# Minibinder mutations against a Myxococcota STAS/SEC14 domain protein

The target was a STAS/SEC14 domain-containing protein from Myxococcota.

Target sequence: MEIAIWSPVSLEEAGQWGREHERVVDSVGQPYVCFVDLRGAKVFPPEIVAAYVSTMKAEQQLVRTATMLPESALVALQIHRMIREAGHPERRAFSNADELRQWLGEVLDEKERARLEQRLARPAHCEP

Starting binder sequence: LNFLLRLLRLLAASAGDGHHQVIIFFLPDGTAIEVEARADKEKNERRMTIRFFKDGEEVEEEQ

Co-folded model of the target and the binder:
């Protein structure tokens, strides 16, 4: 499914997407493990940073999340600050994919680890 | 909870030109949900793709 958005998404638009994908919304109500790939991330506006922190603090179902950091020191600093302010001990950020793979892989099965590896193999910055 | 709705809003509203972000949710029933968001400066567009996997195999969205 692809969604093209021309301007900031309203709460009503997000609600419509959620109603169309009710099974997905219900699935988030269960324990989950999360991988966040921010290798291609750009500077976050301050209001978006605040909204991410608020969302992370409200989360009750997270088992573990691992975030892959971009090379930009400024963006990496924003991400570290968001994770620190959220205060969840099972949220960690990594600049090394092997460390991320080992830590997150502890809570994934074989097929999930394969999915993670496929995503990690697609870099935001490719080295030959 | 409306956690996913809040997250979808944040992904769609995220970040400066050229931003690329992926989130994968691994659920206990063997479902994986991959959300990819990208911003395109030249077209003032944000795109989001949601893909579903079951037991390691990509599946189509249910109607």
């Amino acid at each position: 499914m692809e969604i093209a958005i021309w301007s900031p998404v309203s709460l009503e638009e997000a609600g419509q997407w959620g109603r169309e994908h009710e099974r997905v919304v219900d699935s988030v109500g269960q324990p989950y493990v999360c991988f966040v790939d921010l290798r291609g991330a750009k500077v976050f506006p301050p209001e978006i940073v605040a909204a991410y922190v608020s969302t992370m603090k409200a989360e009750q179902q997270l088992v573990r999340t691992a975030t892959m950091l971009p090379e930009s020191a400024l963006v990496a600093l924003q991400i570290h600050r968001m994770i620190r302010e959220a205060g969840h001990p099972e949220r960690r950020a990594f600049s090394n994919a092997d460390e991320l793979r080992q830590w997150l892989g502890e809570v994934l099965d074989e097929k999930e680890r394969a999915r993670l590896e496929q995503r990690l193999a697609r870099p935001a910055h490719c080295e030959p | 909870l409306n956690f996913l709705l809040r997250l979808l809003r944040l992904l769609a509203a995220s970040a400066g030109d050229g931003h690329h972000q992926v989130i994968i949710f691994f659920l206990p029933d063997g479902t994986a949900i991959e959300v990819e968001a990208r911003a395109d400066k030249e077209k003032n567009e944000r795109r989001m793709t949601i893909r579903f996997f079951k037991d390691g195999e990509e599946v189509e969205e249910e109607q």

All structures and binding outcomes here were computed, and none was tested by experiment.

## Step 1

We tried F to L at position 25, T to Y at 31 and E to N at 62; predicted binding rose. On the binder's first strand, L25 kept the phenylalanine's contacts with target Y32 and C34, suggesting that this site needed no aromatic ring. Binder positions 31 and 62 had little contact before or after, while binder R9 gained a hydrogen bond to the backbone of target V9. No single mutation could be credited, and all three were carried forward as the current lead.

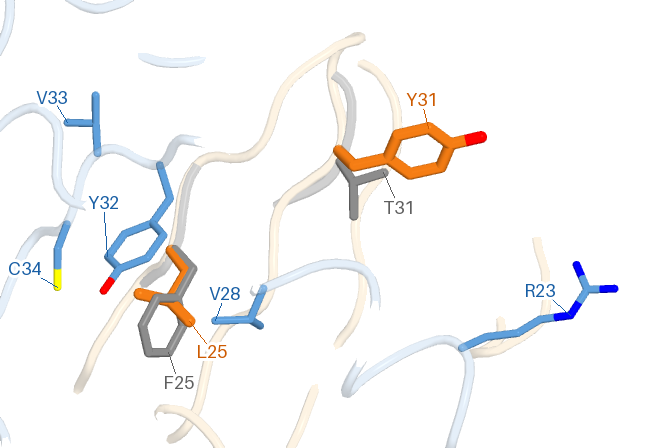
F to L at 25 and T to Y at 31, with target V28, Y32 and C34; old side chains are gray, new ones orange and target residues blue. Here and below, any dashes link polar atoms that lie close in one sampled model; the text goes by what most predictions agree on, which may be fewer bonds.

## Step 2

N to I at position 2, L to H at 27 and T to W at 49 seemed to diminish modeled affinity. Binder N2 had hydrogen-bonded to the backbone of target V25, which an isoleucine side chain cannot do. Binder H27 lay against target V28 and Y32 instead of S27, and binder W49 bonded to target E2. Contacts lost by L4 and L5 in the binder's helix may have outweighed these additions.

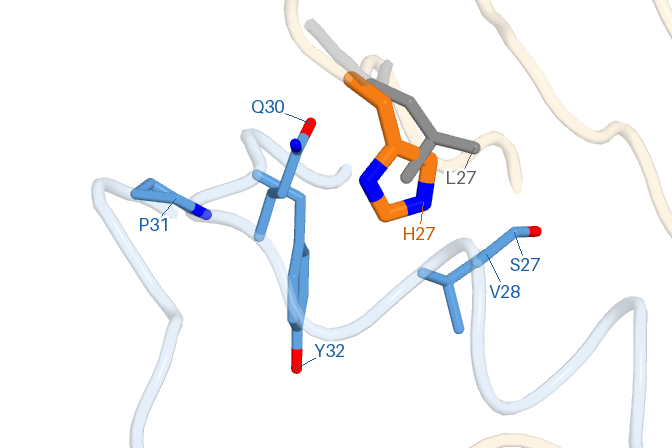
L to H at 27, with target S27, V28 and Y32.

## Step 3

With F to K at position 3, L to M at 8 and A to F at 13, predicted binding trailed that of the current lead. Binder F3 had nestled among target V28, Y32, T55 and E59, whereas the charged lysine found no stable partner. Binder position 8 lost target W17, though F13 reached target I5. The binder shifted, plausibly because its helix had lost hydrophobic anchors.

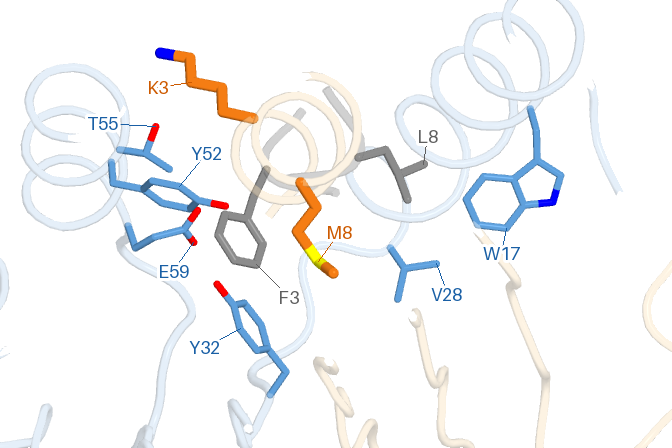
F to K at 3 and L to M at 8, with target W17, V28, Y32 and T55.

## Step 4

We tried N to Y at position 2, M to N at 48 and N to W at 62; binding dropped in the model. Binder M48 had paired its backbone with target I3 and rested on I5. Asparagine, polar and less suited to strands, did neither. Binder position 2 also lost target V25, and new packing of binder W62 against target R23, V24 and S27 apparently did not compensate.

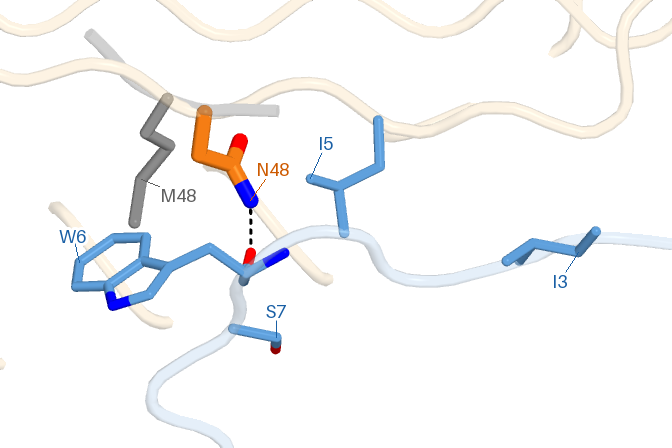
M to N at 48, with target I3 and I5.

## Step 5

R to P at position 46, M to I at 48 and E to R at 61 appeared to lower predicted affinity. Backbone hydrogen bonds from binder positions 46 and 48 to target I5 and I3 disappeared. Proline lacks an amide hydrogen and may have disrupted this strand pairing. Binder E61 had hydrogen-bonded to target H21, while the arginine lay against target M1 instead.

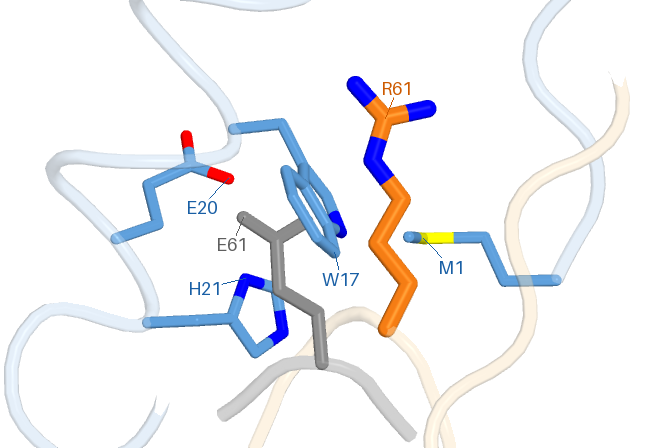
E to R at 61, with target M1 and H21 and the old binder overlaid on the new pose.

## Step 6

With N to S at position 2, E to G at 45 and E to P at 61, computed binding fell short of the current lead's. Binder positions 2 and 61 lost their hydrogen bonds to target V25 and H21, although the proline still touched H21. Glycine left no side chain to meet target W6. Hydrogen bonds formed elsewhere, but binder L4 and L5 lost some packing.

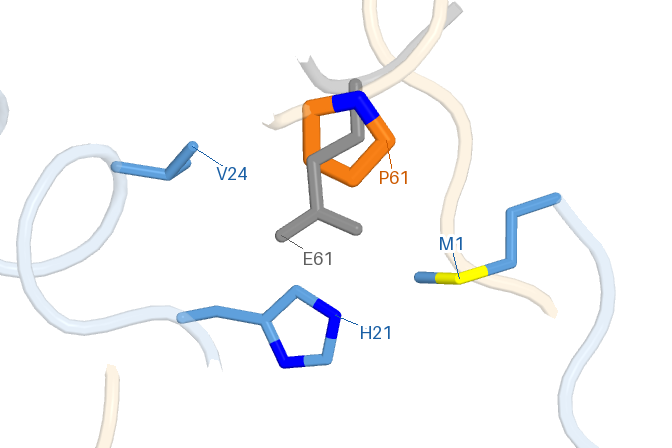
E to P at 61, with target M1, H21 and V24.

## Step 7

We tried E to D at position 36, E to G at 45 and M to V at 48; predicted binding held about steady, and the current lead stayed. The shorter binder D36 lost the salt bridge to target R119, and binder G45 lost target W6, so neither contact looked essential. Valine, which favors strands, gave up packing on target I5 but preserved the backbone bond to I3.

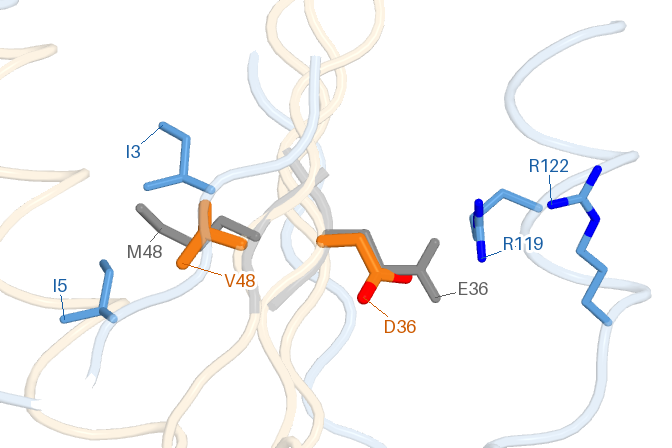
M to V at 48 and E to D at 36, with target I3, I5 and R119.

## Step 8

L to P at position 10, V to M at 22 and I to A at 50 seemed to cut modeled affinity sharply. Binder L10 had sat against target A51, Y52 and T55. Proline probably distorted the helix, and in a shifted pose it faced target V9 and W17. Binder M22 added packing on target F35 and D37, while binder A50 kept its backbone bond but lost packing on target M1 and W17.

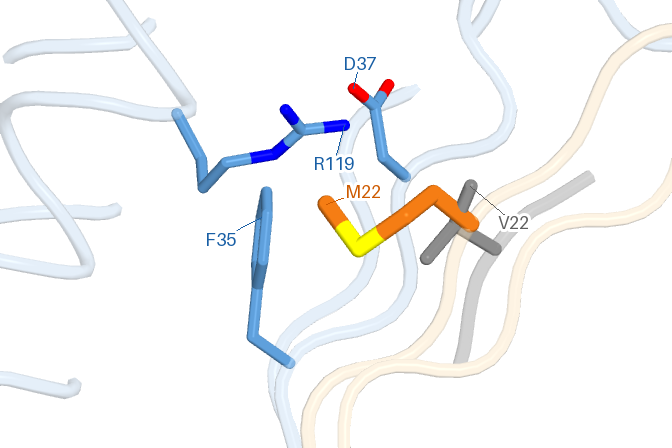
V to M at 22, with target F35, D37 and R119.

## Step 9

With L to F at position 8, L to I at 10 and E to V at 45, predicted binding lagged behind the current lead's. Binder position 8 left target W17 for V9 and A14, and I10 no longer reached target T55. Binder V45 still met target W6. Both helix mutations stayed hydrophobic, which suggested that shape mattered too.

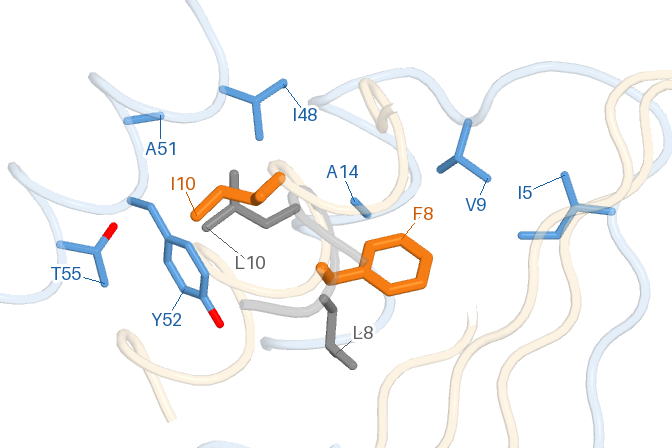
L to I at 10 and L to F at 8, with target V9, A14, A51 and Y52.

## Step 10

We tried L to M at position 5, K to R at 43 and R to K at 47; modeled binding fell. Binder L5 had touched target W17, G18 and V25, whereas methionine met only A14 and G18. Binder K47 retained the salt bridge to target E2, and position 43 had little contact to lose. Poorer helix packing was therefore a plausible cause.

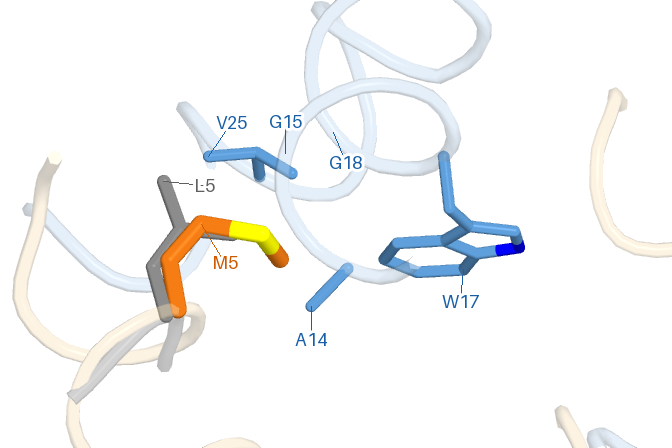
L to M at 5, with target A14, W17, G18 and V25.

## Step 11

L to Y at position 5, I to L at 23 and I to F at 24 appeared to weaken predicted affinity. Binder Y5 kept only target G18, perhaps because its ring fitted poorly against the target helix. On the binder's first strand, L23 added target C34 and F24 added target R115, but helix residues R9 and A12 lost packing.

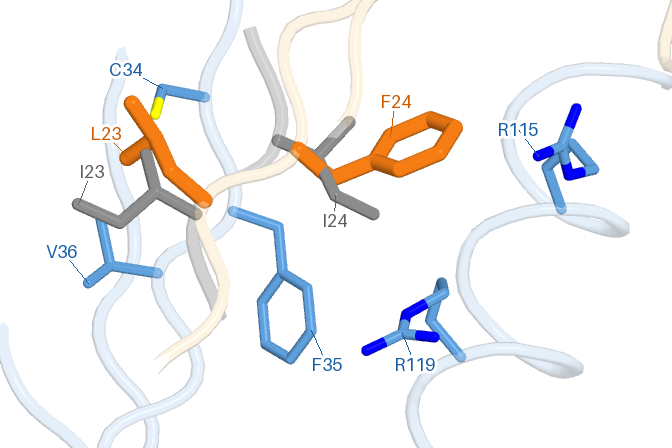
I to F at 24 and I to L at 23, with target C34, F35, V36 and R115.

## Step 12

With L to F at position 4, I to V at 23 and K to D at 43, predicted binding surpassed that of the current lead. Binder F4 kept target V24 and V28 and also reached W17, so the larger ring may have filled this hydrophobic patch more fully. Binder V23 still met target V36, and D43 had no lasting contact. Binder R6 gained a hydrogen bond to target S54, while binder N2 and H20 lost theirs to target V25 and A41. The three mutations, never tested separately, were carried forward into the current lead.

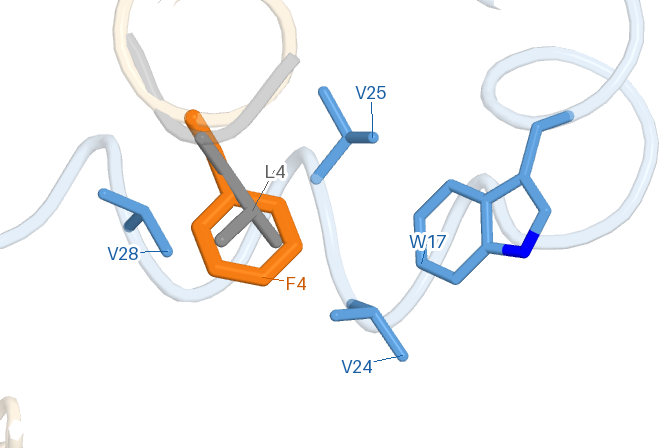
L to F at 4, with target W17, V24 and V28.

## Step 13

We tried L to F at position 10, H to T at 20 and R to I at 46; computed binding dropped steeply. The bulkier binder F10 kept target Y52 but traded A51 and T55 for L38 and F44. Binder T20 lost the backbone bond to target G40, while I46 kept its own to target I5. Either the repacked helix or the released loop could have contributed.

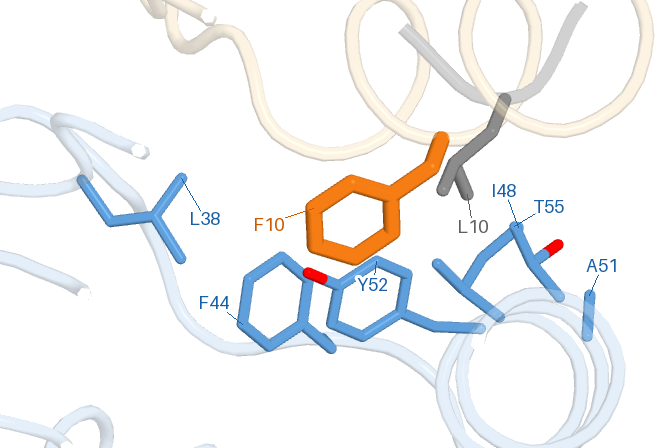
L to F at 10, with target L38, F44, A51, Y52 and T55.

## Step 14

G to Y at position 18, E to Q at 34 and Q to E at 63 seemed to diminish predicted affinity greatly. Binder E34 had formed salt bridges with target R115 and R119, but neutral glutamine managed only a hydrogen bond to R115. Binder positions 18 and 63 had little or no contact either way. The pose moved, taking binder F3 off target V28 and Y32. The missing charge, or the loss of a flexible loop glycine, might explain this.

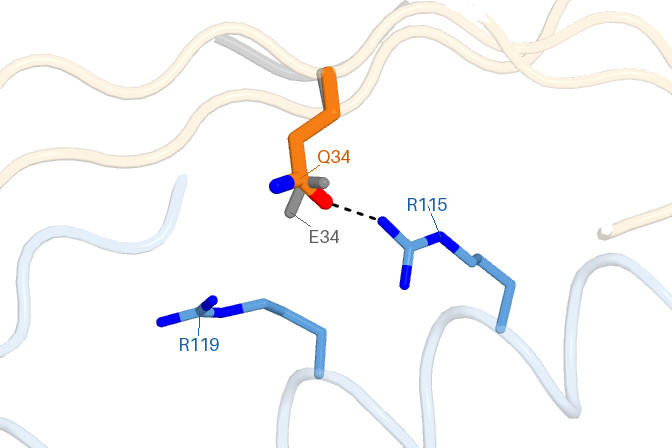
E to Q at 34, with target R115 and R119.

## Step 15

With F to W at position 26, E to P at 36 and N to Q at 44, modeled binding trailed the current lead's. Binder W26 added target F35 and L116 to the existing contacts, and Q44 only grazed target S7. Both binder positions 34 and 36 lost their salt bridges to target R119, suggesting that proline disturbed the second strand beyond its own site.

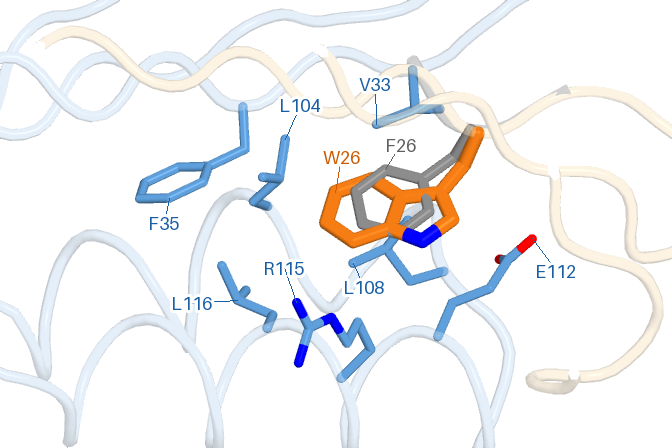
F to W at 26, with target V33, F35, L108 and L116.

## Step 16

We tried L to E at position 5, E to D at 36 and M to V at 48; predicted binding declined. Binder E5 lost target A14, W17 and V25, keeping only G18. Binder D36 retained its salt bridge this time, while V48 touched target I5 but lost the backbone bond to I3. Those two mutations had been tolerated on the earlier lead in step 7, making the charge on a nonpolar surface the likelier cause.

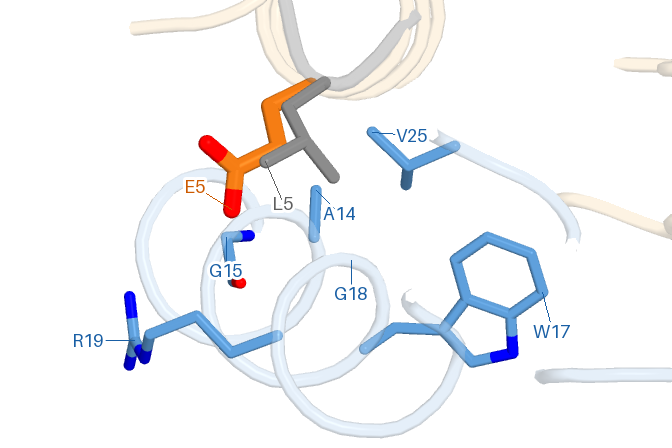
L to E at 5, with target A14, W17, G18 and V25.

## Final design

The best design came from step 12 and combined its mutations with those of step 1. It was predicted to bind far better than the start, with a confidently modeled interface.

Final binder sequence: LNFFLRLLRLLAASAGDGHHQVVILFLPDGYAIEVEARADKEDNERRMTIRFFKDGEEVEENQ

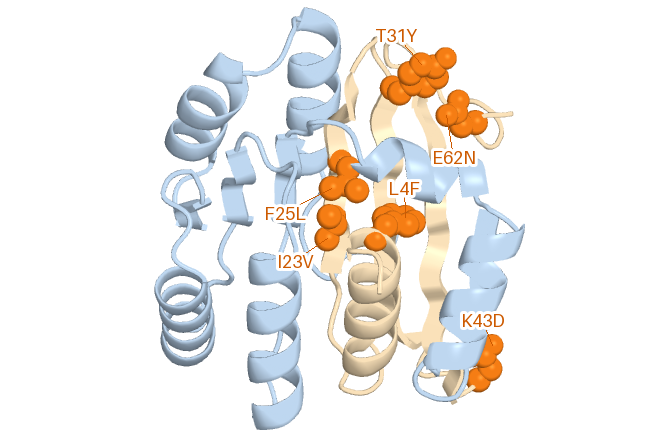
The final complex, with the target pale blue, the binder pale orange and side chains that differ from the start as orange spheres.

## What this target wants from a binder

The predictions favored a binder helix with closely fitted hydrophobic side chains: F3 against target V28 and Y32, F4 between target W17, V24 and V28, L5 and L8 on target W17, and L10 on target A51, Y52 and T55. Every variant replacing binder F3, L5, L8 or L10 fared worse, though always alongside other mutations.

They also favored backbone pairing on both sides, from binder positions 22, 24 and 26 to target D37, F35 and V33, and from binder 46, 48 and 50 to target I5, I3 and M1. Modest hydrophobic residues sufficed at binder 23 and 25, with an aromatic at 26. Acidic side chains complemented target R115 and R119, with binder E34 reaching both and position 36 tolerating aspartate in one variant. The models argued against proline in the helix or strands, charges at the hydrophobic anchors, and added bulk at the expense of existing helix contacts.